Improving the predicted interface of a nanobody with acylphosphatase

The target is acylphosphatase from Vibrio cholerae serotype O1, a small enzyme that hydrolyses acyl phosphates. The site centres on a helix bearing both hydrophobic and acidic side chains, and extends to a second helix and nearby strands and loops.

Target sequence: MEKQCSKFIVSGHVQGVGFRYHTSHQGLKLGLTGYAKNLNNGDVEVVACGTPERLEELYLWLQEGPKTASVRQVRRLSSELEHDYQGFEIL

Starting binder, a nanobody of 115 residues: QLQLVESGGGLVQAGGSMRLSCAASRNLDGYFGGWHRQAPGKQRELVAKIVGERINYADSVKGRFTISRDNTKNTVYLQMNSLKVEDTAVYYCAALELASGKGYWGQGTQVTVSS

The predicted pose of the binder on its target:
């Protein structure tokens, strides 16, 4: 079994619209752990850990997000596995 | 259960054109449709997406690639023009059911751009 973490930077109208809540819910449905965090520049930082297959599924979902958000771009950054998250937190 | 089958990939010279097709096993109303690619040693990245009348492209392909959709044939297309060697990748068709958030991937088709 292969486990890894990915970091995504989500830009658009994504703060104050329930985006972190829905992202956390979607991540848990996919069996992923990590967090969704508002950044000072208006972006949301999403870190997710799990199998590569499940990470690709989250990446696909993040391109659209919930109906209340307007996602312009998802930048994908690799992240080394350094932390074992216990759930999918909203920060 | 939605099935997606890509076709149209192959070898092409730089500067050339190629059209990819993605046939879906059912109607795509209520779905996000898209193309992603994965170059050797890189992560899979969005190339283009279409949701109803909304269309978005990755910056690296804007002006060169065109995504379109034929609902009568349940098919999504990617027209690729002015191809570059860096466009070499496996191209994956993807769909996301908007109501459920469930995603689907095709098996991929290789596009190789030679100099």
């Amino acid at each position: 079994m292969e486990k890894q973490c990915s970091k995504f930077i989500v830009s658009g109208h994504v703060q104050g619209v329930g985006f972190r809540y829905h992202t956390s819910h979607q991540g848990l449905k996919l069996g992923l752990t990590g967090y969704a965090k508002n950044l000072n520049n208006g972006d949301v930082e999403v870190v997710a850990c799990g199998t590569p297959e499940r990470l690709e599924e989250l990446y696909l979902w993040l391109q659209e997000g919930p109906k209340t958000a307007s996602v312009r771009q998802v930048r994908r950054l690799s992240s080394e596995l350094e932390h074992d998250y216990q759930g999918f937190e909203i920060l | 259960q939605l099935q997606l089958v890509e076709s149209g990939g192959g070898l092409v010279q730089a500067g050339g054109s190629m059209r990819l097709s993605c046939a879906a096993s059912r109607n795509l109303d209520g779905y996000f449709g898209g193309w992603h690619r994965q170059a050797p040693g890189k992560q899979r990245e969005l190339v283009a997406k279409i949701v109803g009348e909304r269309i978005n492209y990755a910056d690296s392909v804007k002006g060169r690639f065109t995504i379109s959709r034929d609902n009568t044939k349940n098919t999504v297309y990617l027209q690729m023009n002015s191809l570059k060697v860096e466009d070499t990748a496996v191209y994956y068709c993807a769909a996301l059911e908007l109501a459920s958030g469930k995603g689907y991937w095709g098996q991929g088709t290789q596009v190789t751009v030679s100099s």

All structures and outcomes described here come from computer predictions assessed at the interface, and none is measured. Each chain is numbered sequentially, without an antibody numbering scheme.

At the start, binder F32, A94, L96 and W105 gather around target L60, while binder K49 and R54 form salt bridges with target E64. The binder's framework also meets target E56, Y59 and R76. Each variant makes replacements in the incumbent, the best binder design so far, and is compared with it.

1. G101→Y, in CDR3, ranks worse than the starting design. The glycine makes a backbone hydrogen bond to target Q26, whereas the tyrosine rests against target Q26 and W61 without that bond. Binder L98 also leaves target E64, and binder K102 approaches the like-charged target R54. The added aromatic surface apparently does not repay these changes.

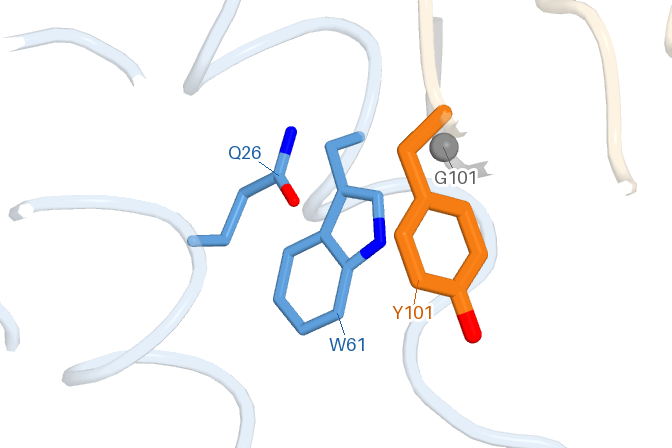
G101→Y beside target Q26 and W61, with the old side chain gray, the new one orange and target residues blue. Here and below, any dashes link polar atoms that lie close in one sampled model; a bond that most other predictions lack is treated as absent in the text.

2. F32→S, L96→N and S100→Q together give a slightly poorer predicted binder. In CDR1, serine gives up the phenylalanine's packing against target L60 and Q63. In CDR3, asparagine hydrogen-bonds to the target L60 backbone but leaves W61, and the backbone bond from position 100 moves from target K29 to W61. Binder R44 loses target E56 and R76. New polar contacts may partly offset the lost packing.

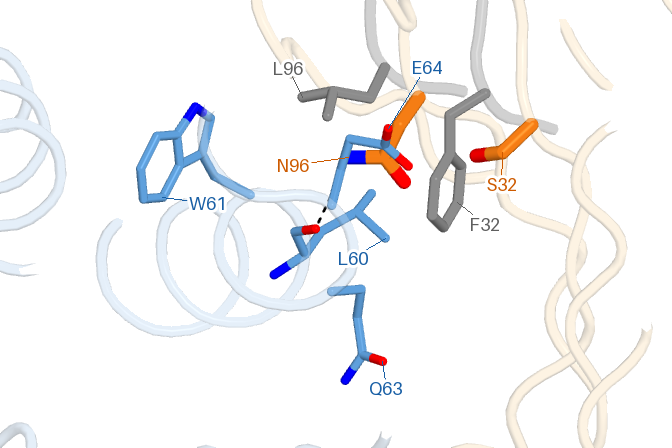
L96→N and F32→S with target L60, W61, Q63 and E64.

3. The variant with F32→A, L96→M and G101→H ranks worse. Methionine preserves the leucine's contacts with target L60 and W61, and histidine adds a hydrogen bond to W61. Alanine, however, reaches only target E64, which loses its contacts with binder R54 and L98. These losses may outweigh the gains, though no single replacement can be blamed.

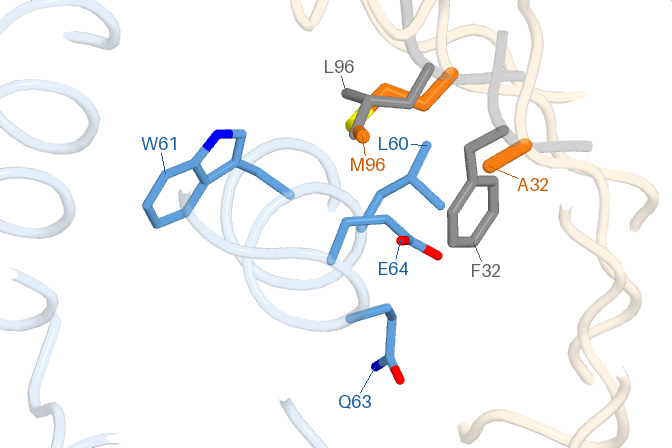
L96→M and F32→A with target L60, W61, Q63 and E64.

4. S100→Q alone leaves the ranking essentially unchanged, and the starting design remains the incumbent. Both residues hydrogen-bond to target K29 through their own backbone, an interaction that need not depend on the side chain.

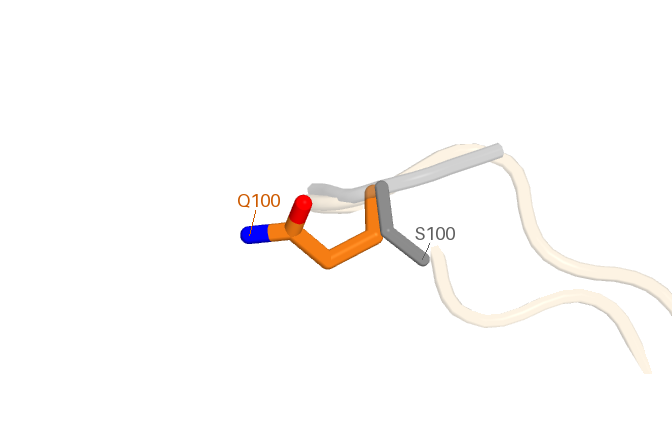
S100→Q, with no target residue near enough to be drawn.

5. G33→V, K49→Q and V51→K produce a better predicted binder, which becomes the incumbent. In effect, a lysine moves along CDR2. Binder K51 takes over the hydrogen bond to the target Q63 backbone and the salt bridge with E64, and also lies against E64. Binder F32 and L96 gain contact with that glutamate, although binder R54 loses its salt bridge. Position 51 may suit the lysine better, but an indirect effect of binder V33, which has no steady target contact, cannot be excluded.

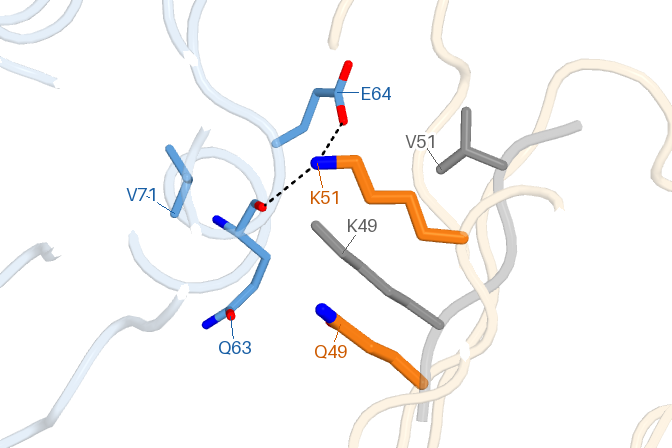
V51→K and K49→Q with target Q63, E64 and V71.

6. With L98→K, G101→V and Y104→L, all in CDR3, the design ranks far worse. The lysine gains a salt bridge to target E64, the valine meets target K29, and position 104 still only grazes target L60. Elsewhere, binder F32 loses target L60 and Q63, and binder R44 loses target E56. An extra charge pair seems a poor exchange for packing along the helix.

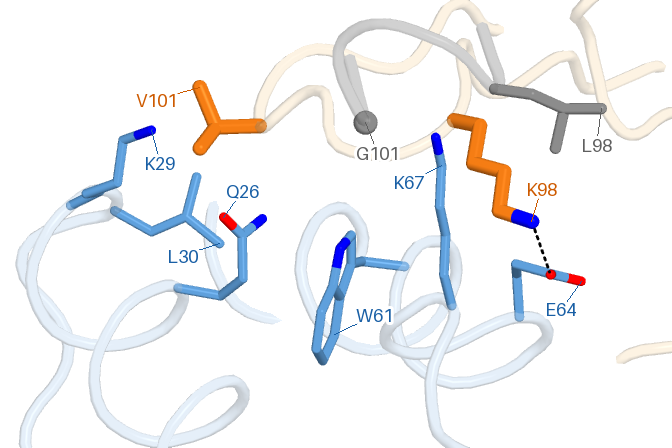
L98→K and G101→V with target Q26, K29, L30, W61, E64 and K67.

7. F32→M, K51→V and E53→D rank about level with the incumbent and are not kept. Methionine holds target Q63 and E64 but not L60, and binder position 53 stays out of steady contact. Valine forfeits the lysine's polar bonds, yet binder R54 regains its salt bridge to target E64 and binder G101 its bond to target Q26, which may compensate.

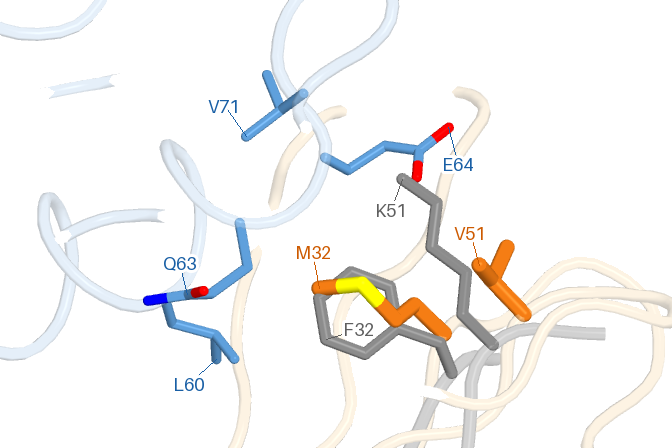
F32→M and K51→V with target L60, Q63, E64 and V71.

8. Combining F32→L, Q49→K and K51→V yields a poorer predicted binder. Back at position 49, the lysine bonds to the backbone of target Q63 and V71, leaving binder R54 to pair with target E64. Leucine lacks the ring's contact with target L60. The framework also loses contacts, from binder Q43 to target S6 and from binder R44 to target E56 and R76, which may contribute to the decline.

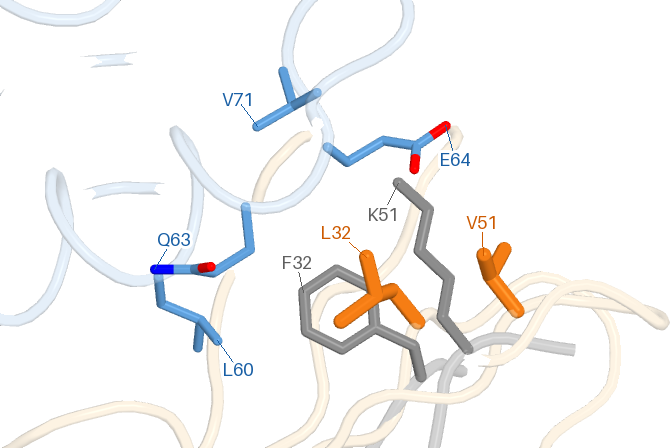
F32→L and K51→V with target L60, Q63, E64 and V71.

9. D29→S, F32→L and E97→D rank better, and all three are carried forward. Leucine keeps target Q63 and E64 while releasing L60, and binder K51 loses its bond to the target Q63 backbone. Binder positions 29 and 97 have no steady target contact before or after. The contacts do not explain this gain, but position 32 evidently need not be aromatic.

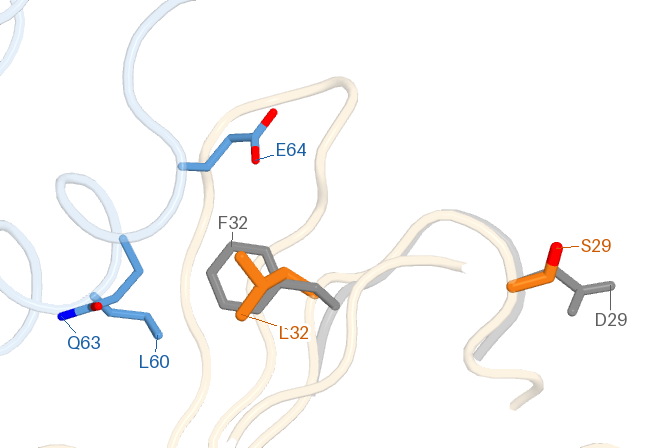
F32→L and D29→S with target L60, Q63 and E64.

10. L32→Q, Q49→K and K51→V make a far poorer predicted binder. The polar glutamine only brushes the helix where leucine sits against target Q63 and E64. Binder K49 bonds to the target Q63 backbone, and the salt bridge passes from binder K51 to R54. Binder H36, L96 and W105 lose target Y59, L60 and E56, respectively, suggesting a looser fit along the whole helix.

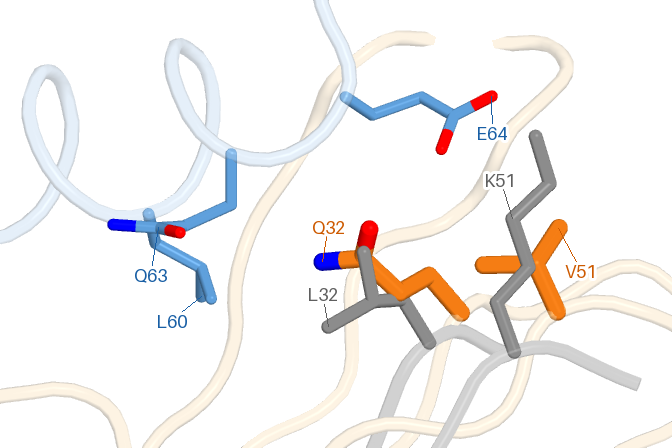
L32→Q and K51→V with target L60, Q63 and E64.

11. The single CDR2 replacement N56→D ranks better and gives a new incumbent. Asparagine has no steady target contact, while aspartate lightly touches target R72, so attraction between opposite charges is a plausible cause. In this design, binder R54 hydrogen-bonds to the target R72 backbone, binder Q49 to target Q63, and binder K51 to the backbone of target Q63 and V71. The new charge may help CDR2 settle against the strand.

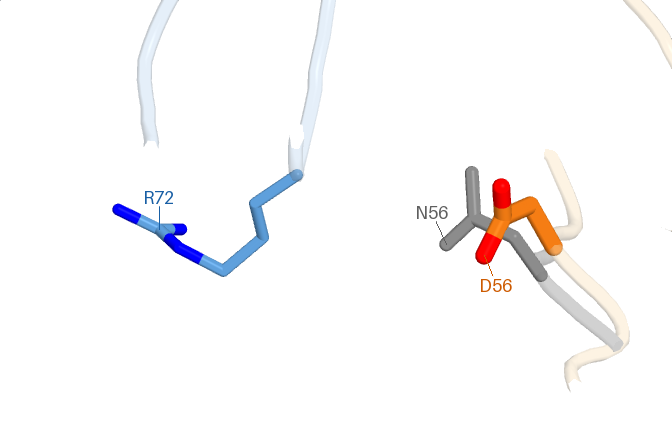
N56→D with target R72.

12. K51→Y, also made alone, ranks far worse. Lysine offers an amino group to the backbone of target Q63 and V71 and a slender chain to lie against E64, whereas tyrosine keeps no steady target contact. Binder R54 shifts to target Q63 and E64 without rescuing the design. This variant isolates position 51 and suggests that a bulky, neutral ring cannot do the lysine's job.

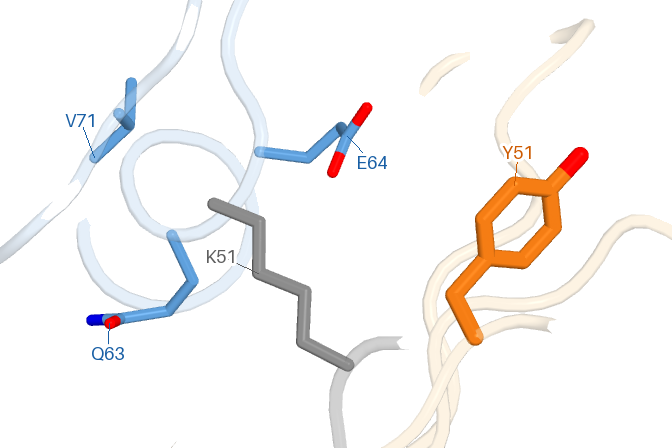
K51→Y with target Q63, E64 and V71.

13. The variant carrying K51→V, R54→Y and G101→V is a much poorer predicted binder. The two CDR2 replacements remove hydrogen bonds to the backbone of target Q63, V71 and R72. Binder V101 meets target W61, but binder L96 loses target W61 and E64. Unlike variant 7, this one has no arginine at position 54 to stand in for the lysine, which may deepen the loss.

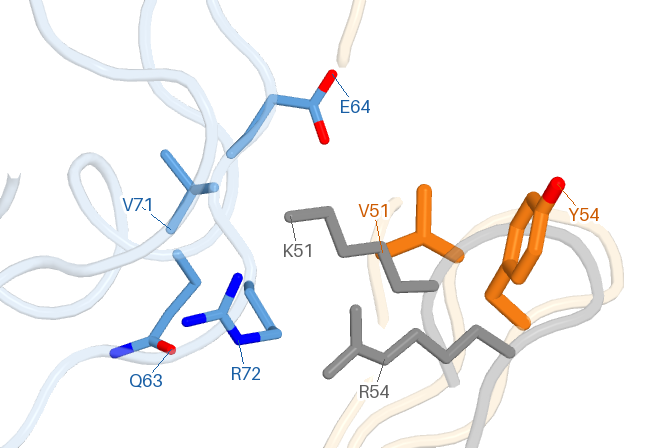
K51→V and R54→Y with target Q63, E64, V71 and R72.

14. V33→L, Q49→K and K51→V rank far worse. Binder position 33 still has no steady target contact. The lysine at 49 reaches the backbone of target Q63 but not V71, valine scarcely meets target E64, and binder L96 loses E64 too. Binder R54 pairs with that glutamate again, which appears insufficient to replace the incumbent's CDR2 network.

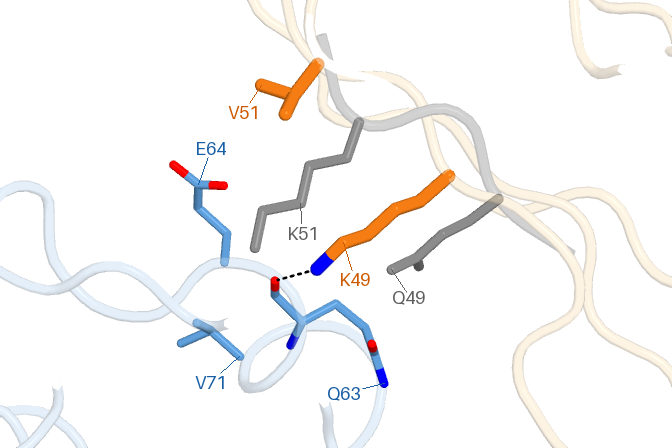
K51→V and Q49→K with target Q63, E64 and V71.

15. With L32→Y, Q49→K and K51→A, the result is a far poorer predicted binder. Tyrosine spreads over target L60, Q63 and E64, and binder K49 and R54 both form salt bridges with E64. Alanine, however, cannot keep the lysine's bonds to target Q63 and V71. Binder H36 loses target Y59, and binder R44 trades target E56 and R76 for Y59. The added contacts seemingly fail to offset these shifts.

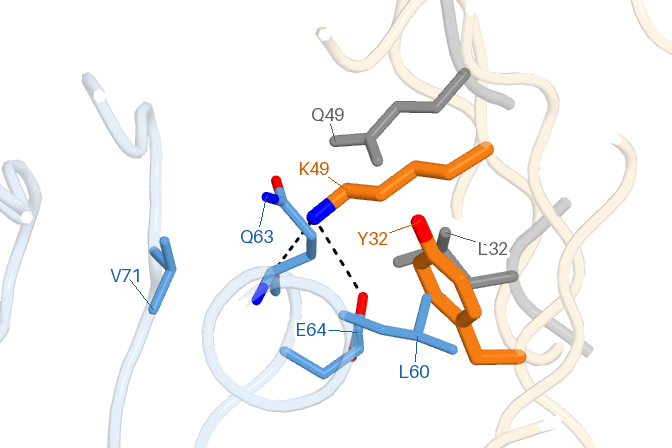
L32→Y and Q49→K with target L60, Q63, E64 and V71.

The best design overall is variant 11, which ranks far better than the start and has a confidently predicted interface. It carries D29→S, F32→L, G33→V, K49→Q, V51→K, N56→D and E97→D.

Final sequence: QLQLVESGGGLVQAGGSMRLSCAASRNLSGYLVGWHRQAPGKQRELVAQIKGERIDYADSVKGRFTISRDNTKNTVYLQMNSLKVEDTAVYYCAALDLASGKGYWGQGTQVTVSS

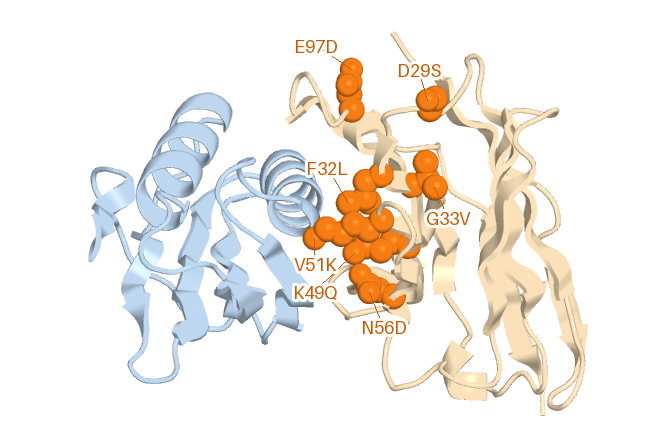
The final complex, with the target pale blue, the binder pale orange and side chains that differ from the start as orange spheres.

Against this target, the predictions favor hydrophobic cover for the central helix. Binder A94, L96 and W105 cover target L60, with L96 also reaching W61, while leucines at binder positions 32 and 98 lie against target Q63 and E64. Binder framework residues H36, Q43, R44 and L46 hold the patch around target E56, Y59 and R76.

In the binder's CDR2, the predictions favor lysine at 51 and arginine at 54 to donate hydrogen bonds to the target backbone, glutamine at 49 beside target Q63, and aspartate at 56 near target R72. Of these, only the choices at 51 and 56 are supported by single replacements.

The predictions disfavor tyrosine at binder position 51 or 101. On the weaker evidence of combined replacements, they also disfavor small or polar residues at 32 and moving the lysine back to 49. Extra salt bridges to target E64 are not expected to improve binding when they come at the expense of helix packing or backbone hydrogen bonds.